The binder covers a patch of strands and loops on the Transcobalamin-like C-terminal domain-containing protein from Cellulomonas sp. KH9. This surface mixes aromatic and aliphatic side chains with exposed backbone and a few polar and acidic groups. Every structure and every effect on binding described here is computed, not measured.

Target sequence: MSVHLRSDGDLSALEVLEKSGIDYAVQGEGANAFVTGVAGYAPADDEFWALYVDGVASTVGAGSVSVEVGATIEWRLEAIE

Starting binder, a 93-residue minibinder: QNFEELSEEELEERLEEYSDDLKENPVEYVKALLVLRKKDRKAAKKLLKKLIRKIKKEKDPEKQVKTFLAILYQNGPGEAKEIEKEVKKELEQ

Modelled complex:
């Protein structure tokens, strides 16, 4: 399951999600946010929402990564190995 | 919080504080652990073992470990697989 978003500004990936109008859930805030729901789906215990920016896996959380105008943000449901 | 600016000793103190109240500071713990791991991998492994031993005494240790791993994979995927192996080893004893 994958959800794609576009950045309209110089925003964090978290801010893009917050402004998207998509049903989302988060624990914590800002740089310390943990995204626990995207498009109304909360992952099972062995799943998580992974963040990709322009096809590259983010090495930091959504509140800590800034995305350029027109960047494609992907939330990808992935399994914990 | 800019954990990169902290000394190794300060990072260890913060990790201990966060581990005492992990539900309040789960992302902070993960971020600080990753920074400490770059500076002193052995110290990071020791503190992680201590955390897992604390979790094993909790009411629902499997759920807490799975939540910790989800946060790790979302916030620090580059190290997540190796750290997961360390967690699993400590769980097995």
């Amino acid at each position: 399951m994958s959800v794609h978003l576009r950045s309209d500004g110089d925003l964090s990936a978290l801010e893009v999600l917050e402004k998207s109008g998509i049903d989302y859930a988060v624990q914590g805030e800002g740089a310390n946010a943990f995204v626990t729901g995207v498009a109304g789906y909360a992952p099972a215990d062995d799943e998580f929402w992974a963040l990709y920016v322009d096809g590259v896996a983010s090495t930091v959380g959504a509140g800590s990564v800034s995305v350029e105008v027109g960047a494609t943000i992907e939330w990808r449901l992935e399994a914990i190995e | 919080q800019n954990f990169e600016e902290l000394s190794e000793e300060e990072l260890e103190e913060r990790l201990e504080e966060y581990s005492d109240d992990l539900k309040e500071n789960p992302v902070e713990y993960v971020k600080a652990l990753l920074v400490l791991r770059k500076k002193d991998r052995k110290a990071a492994k020791k503190l992680l073992k201590k955390l897992i031993r604390k979790i094993k005494k909790e009411k629902d240790p499997e759920k807490q470990v799975k939540t910790f791993l989800a946060i790790l994979y979302q916030n620090g995927p580059g190290e997540a697989k190796e750290i997961e192996k360390e967690v699993k080893k400590e769980l097995e004893q």

At the start, the binder's helix 2 meets target A31, N32 and F34. Helix 4 lies across target F34, F48 and I80, with binder Q74 hydrogen bonding to the backbone of target V35 and W49. Binder P77, in the following loop, rests on target S58 and T59, and helix 5 reaches target E81. Mutations always refer to the binder, and each candidate is built on and compared with the baseline, the best design so far.

With A70E+K81Y, predicted binding is greatly reduced. Binder A70 sits against target F34, whereas the glutamate only grazes this largely hydrophobic area, probably a poor home for a charge. The tyrosine's new contact with target E81 does not rescue the pair.

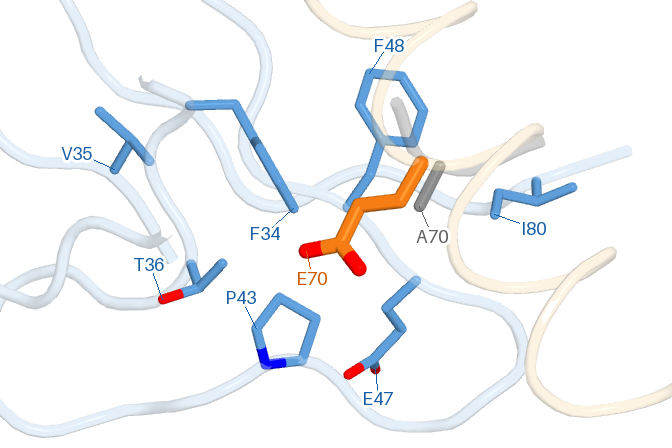
A70E near target F34, F48 and I80, with the old side chain in gray, the new one in orange and target residues in blue. The close-ups each come from a single predicted structure, whose polar contacts are dashed; some don't hold up in repeat predictions, and the text doesn't count them.

K31E+P77D is predicted to be neutral, and the baseline stays. The pose shifts, and position 31 trades hydrogen bonds with target A31 and N32 for one to the backbone of target G61. The aspartate still touches target T59. New backbone bonds from helix 2 to target N32 may offset the losses.

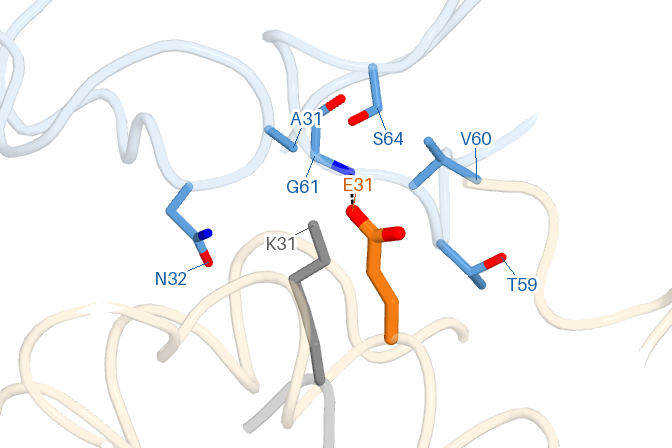
K31E with target A31, N32, V60 and G61.

V27I+E28Q+Y73V+G76T is predicted to impair binding severely. No reliable pose emerges, so the new contacts are unknown. The mutations alter the residues facing target N32 and remove the ring covering target F48 and I80, either of which could matter.

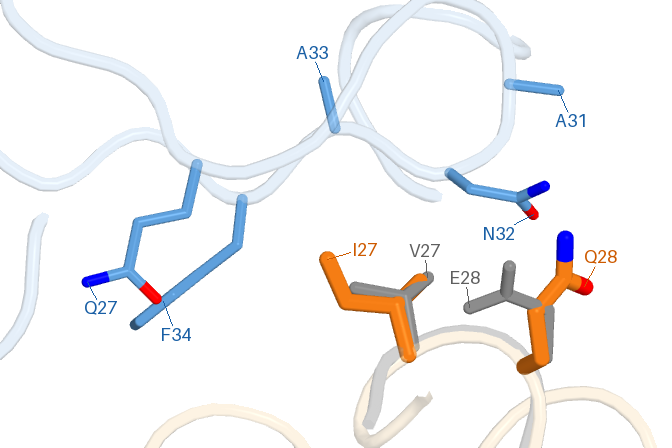
V27I and E28Q overlaid on the baseline pose, near target N32 and F34.

For L69M+E84M, predicted binding is weaker. Methionine 84 gains packing against target I80 and E81, but methionine 69 largely loses the leucine's hold on I80. A branched side chain may fit better at 69.

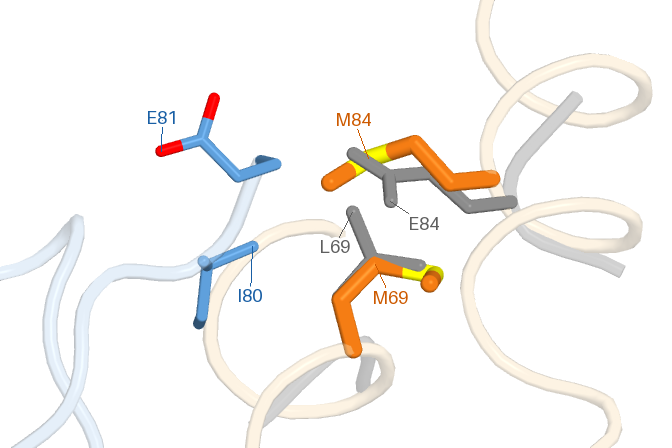
E84M and L69M beside target I80 and E81.

A70S+I71V is predicted to be strongly deleterious. Both positions still touch target F34, so the contacts do not explain the result. An added hydroxyl and a lost methyl group may make a poorer hydrophobic seat for that ring.

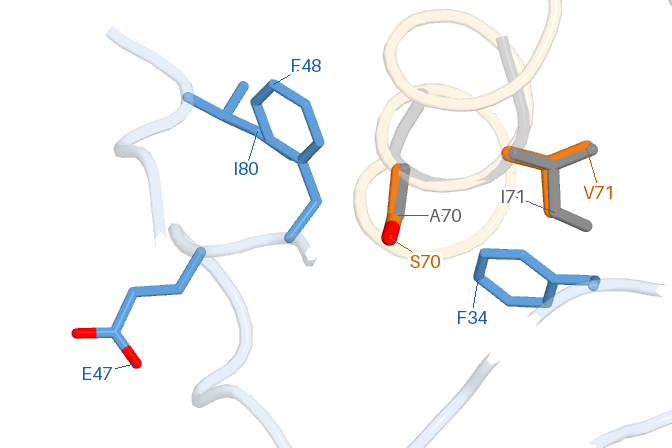
A70S and I71V near target F34 and F48.

P77T+K81H is predicted to be harmful. The threonine loses the proline's contacts with target S58 and T59, and the histidine merely brushes target E81. Proline's rigidity may also help shape the loop.

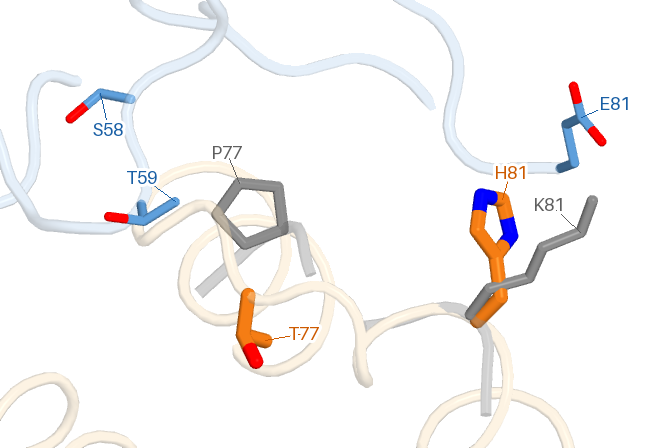
P77T and K81H with target S58, T59 and E81.

V27S+K66I+A70Y+E84I leaves predicted binding much weaker, with no dependable model of the complex. Plausibly the tyrosine crowds target F34, and isoleucine 66 offers no charge to complement target D45.

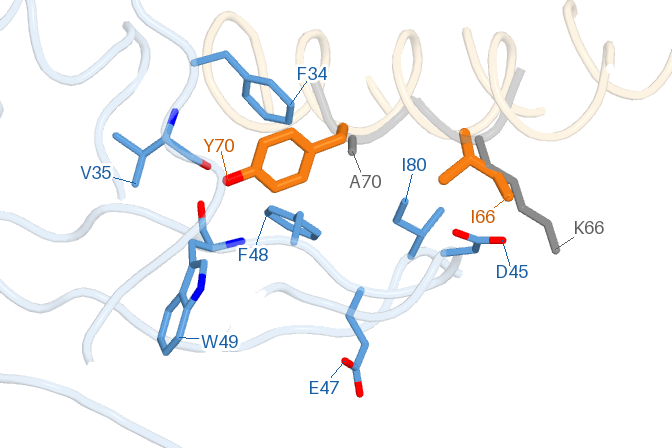
A70Y and K66I overlaid on the baseline pose, near target F34, D45 and F48.

With Y73A+P77F, predicted binding is sharply reduced. The alanine still touches target F48 but cannot reach I80, while the phenylalanine meets target A57 in place of S58 and T59. Losing the broad ring at 73 probably leaves the hydrophobic patch poorly covered.

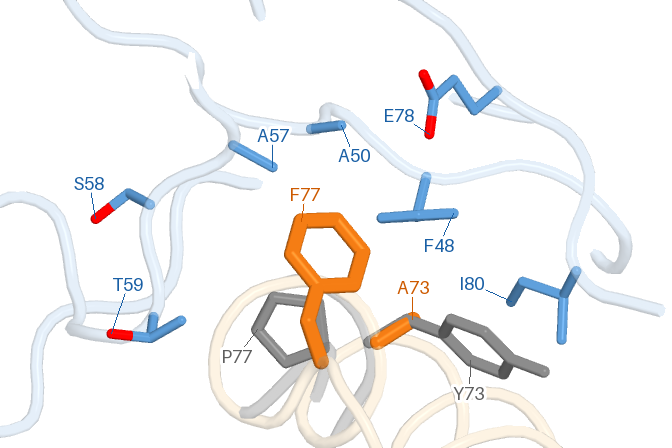
P77F and Y73A with target F48, A57, S58, T59 and I80.

E28D+K66H+Q74L+K88Y is predicted to be very harmful, and its placement on the target is uncertain. Leucine cannot make the side-chain hydrogen bonds that binder Q74 offers the target backbone. That is a likely cost, although the other mutations also replace contacting residues.

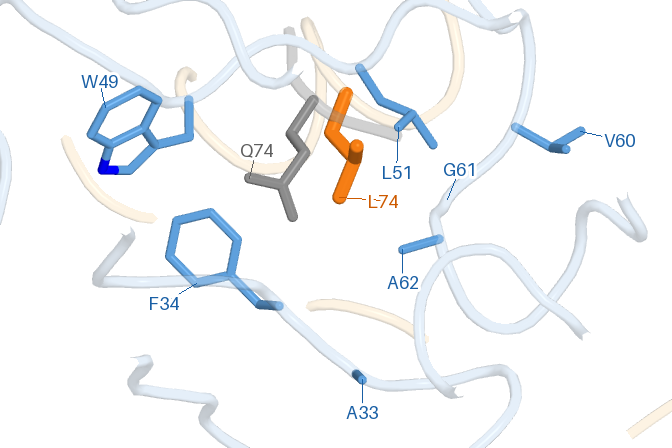
Q74L overlaid on the baseline pose, near target F34, W49 and V60.

E58L+A70T+N75Q+P77S is predicted to impair binding greatly. Glutamine 75 settles against target V60 and G61, and position 58 stays clear of the target. However, threonine 70 and serine 77 make only glancing contacts, and binder Q74 stops packing on target F34 and V35. The branched threonine may unseat helix 4.

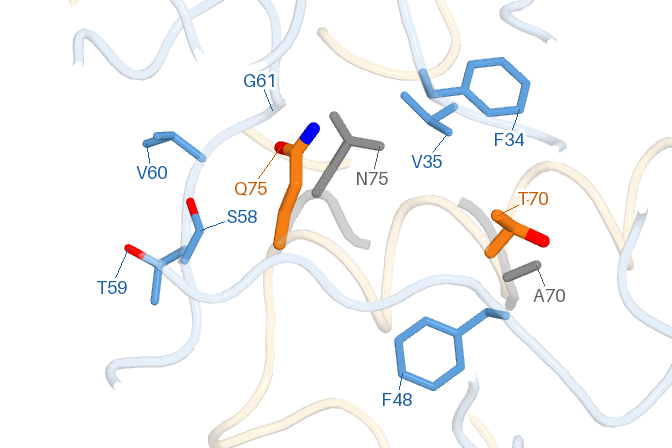
N75Q and A70T with target F34, V35, V60 and G61.

For V27L+K31Q+Q74L+P77H, predicted binding is far weaker. No credible pose is available to explain it, but this candidate again removes the glutamine amide that bonds to the backbone of target V35 and W49.

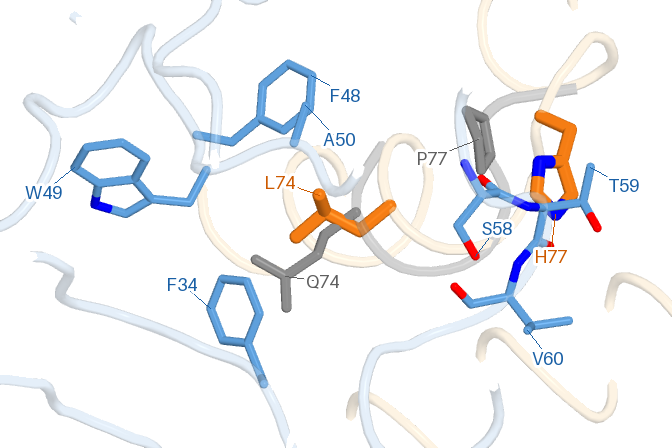
Q74L and P77H overlaid on the baseline pose, near target F34, W49, S58 and T59.

E28Q+A70S is predicted to be highly deleterious. Glutamine 28 touches target N32 without the glutamate's hydrogen bond, and serine 70 slips off target F34. Every replacement of binder A70 so far accompanies a large predicted loss, suggesting a tight, nonpolar site, though none is tested alone.

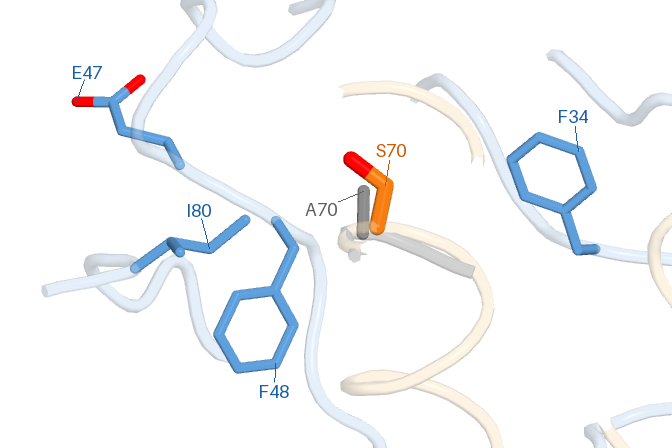
A70S near target F34, F48 and I80.

P26G+F68E greatly reduces predicted binding and yields no trustworthy pose. Neither original residue steadily touches the target, so the damage may lie in the binder's own fold. Glycine adds flexibility, and glutamate puts a charge where a hydrophobic ring was.

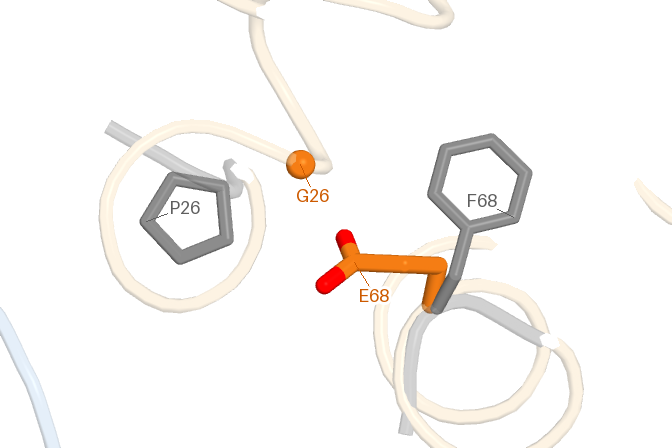
P26G and F68E, with no target residue close enough to draw.

With Q64L+E84S, predicted binding is essentially unchanged, and neither mutation is kept. Position 64 stays off the target, and serine 84, like the glutamate, only skims target E81. The acid at 84 appears to contribute little.

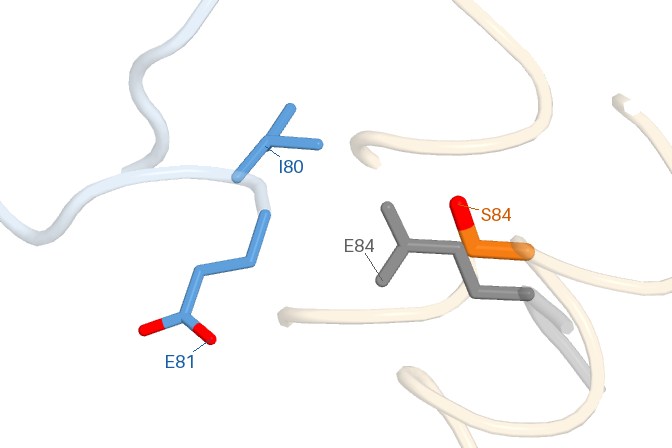
E84S beside target I80 and E81.

V27I+L69I+I71V+P77K is predicted to impair binding heavily. The conservative swaps keep their contacts with target N32, I80 and F34, respectively. The lysine, though, loses the proline's contacts, and binder K31 no longer bonds to target N32. Either loss, or thinner packing at 71, could contribute.

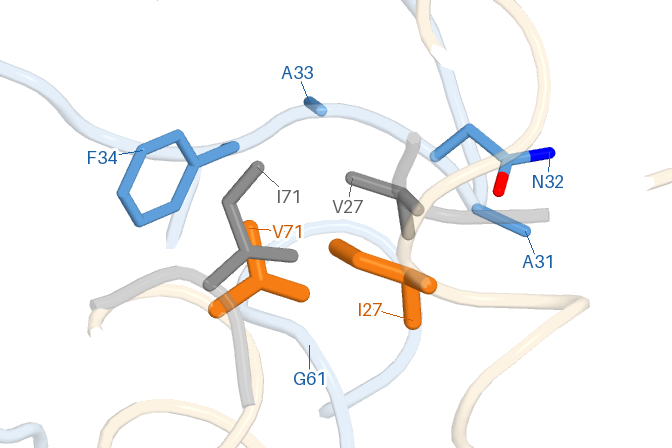
V27I and I71V near target N32, A33 and F34.

Y29F+K66R+L69I+N75Q is predicted to improve binding and becomes the baseline. Arginine 66 adds a salt bridge to target D45. Glutamine 75, longer than the asparagine, hydrogen bonds to the backbone of target A33 and packs against V60 and G61. Isoleucine 69 keeps the contact with target I80, and position 29 stays off the interface. The new polar bonds are plausible contributors, but no mutation is isolated, and both L69I and N75Q also occur in earlier candidates that fare poorly.

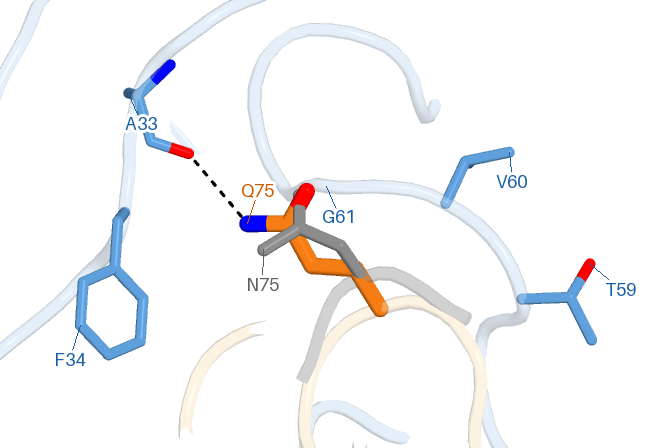
N75Q with target A33, V60 and G61.

With Y73F+E84F, predicted binding is stronger again, and both mutations join the baseline. Phenylalanine 73 keeps target F48 and I80 covered and also reaches E81. Phenylalanine 84 packs against target I80 and E81, where the glutamate hardly made contact. Together the rings probably enclose I80 better. Methionine 84 reaches the same residues without a predicted gain, so ring shape or the accompanying mutations may matter.

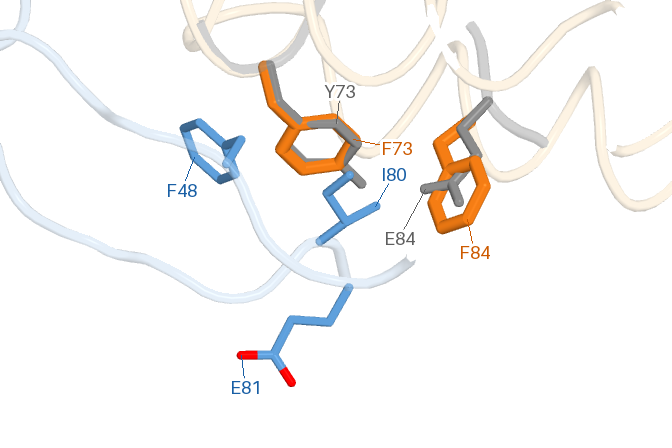
Y73F and E84F with target F48, I80 and E81.

V27A+K31S+F73Y+Q75N is predicted to be very harmful. Asparagine 75 loses the hydrogen bonds to target A33 and V60, serine 31 loses the one to target A31, and tyrosine 73 no longer reaches target E81. Alanine 27 still touches target N32. The shorter polar side chains seem unable to span the gap to the target backbone.

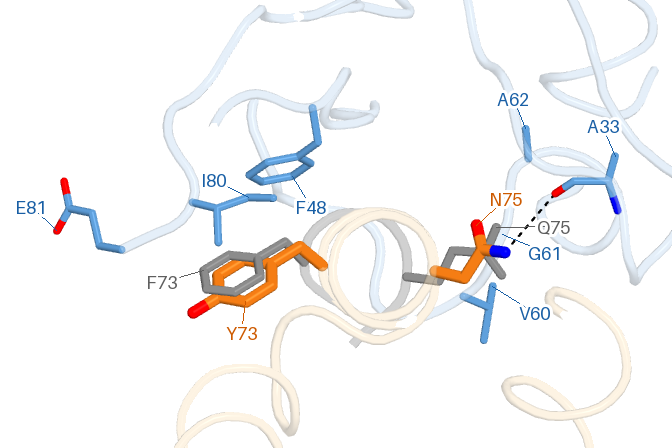
Q75N and F73Y with target A33, F48, V60, G61 and I80.

For K31Y+R66K, predicted binding is reduced. Lysine 66 retains a salt bridge with target D45, but the pose shifts as the tyrosine lies against target T59 and V60 instead of bonding to A31 and N32. Binder E28 lets go of target N32, and binder I69 leaves target I80, suggesting that the bulky ring pulls the interface out of register.

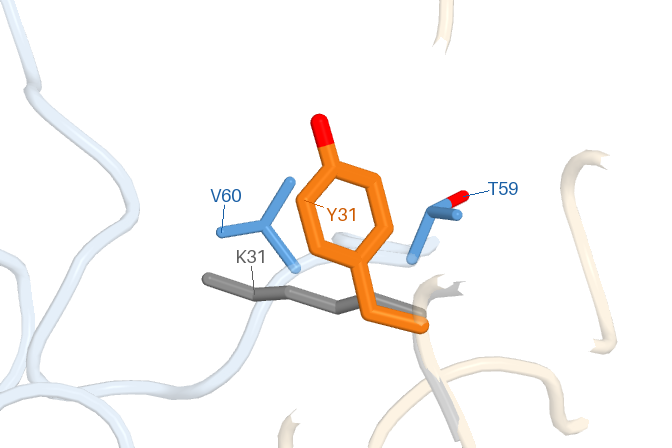
K31Y near target T59 and V60, with the baseline binder overlaid on the new pose.

The best design overall carries Y29F+K66R+L69I+Y73F+N75Q+E84F. Its predicted binding is much stronger than that of the starting binder, and its interface is modelled with confidence.

Final binder sequence: QNFEELSEEELEERLEEYSDDLKENPVEFVKALLVLRKKDRKAAKKLLKKLIRKIKKEKDPEKQVRTFIAILFQQGPGEAKEIFKEVKKELEQ

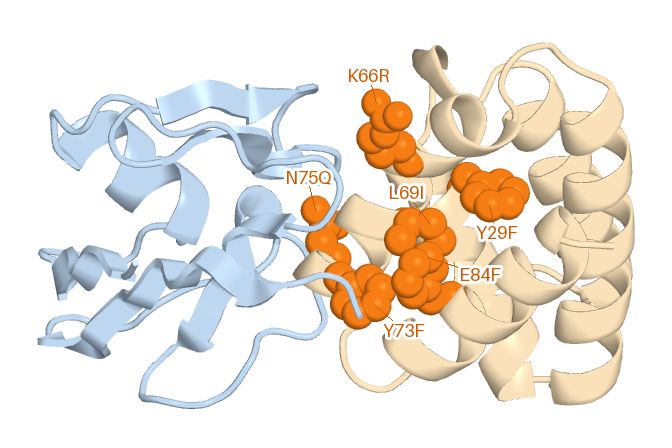
The final complex, with the target in pale blue, the binder in pale orange and side chains that differ from the start as orange spheres.

The predictions favor a close hydrophobic fit at the center of this site. Target F34 pairs best with a small alanine at binder position 70 and isoleucine at 71. Target F48 and I80 are best covered by phenylalanine at 73, with a branched aliphatic residue at 69 and another phenylalanine at 84 also packing against I80.

Around that center, the models favor polar side chains with enough reach. Glutamines at binder positions 74 and 75 bond to the target backbone, binder E28 and K31 hold target N32, and a positive charge at 66 meets target D45. Proline suits position 77, although aspartate is tolerated alongside K31E.

The predictions argue against polar or larger residues at binder position 70, a small one at 73, leucine at 74, a bulky ring at 31 and changes likely to loosen the binder's fold. Because mutations always come in groups, these preferences remain inferences from combinations.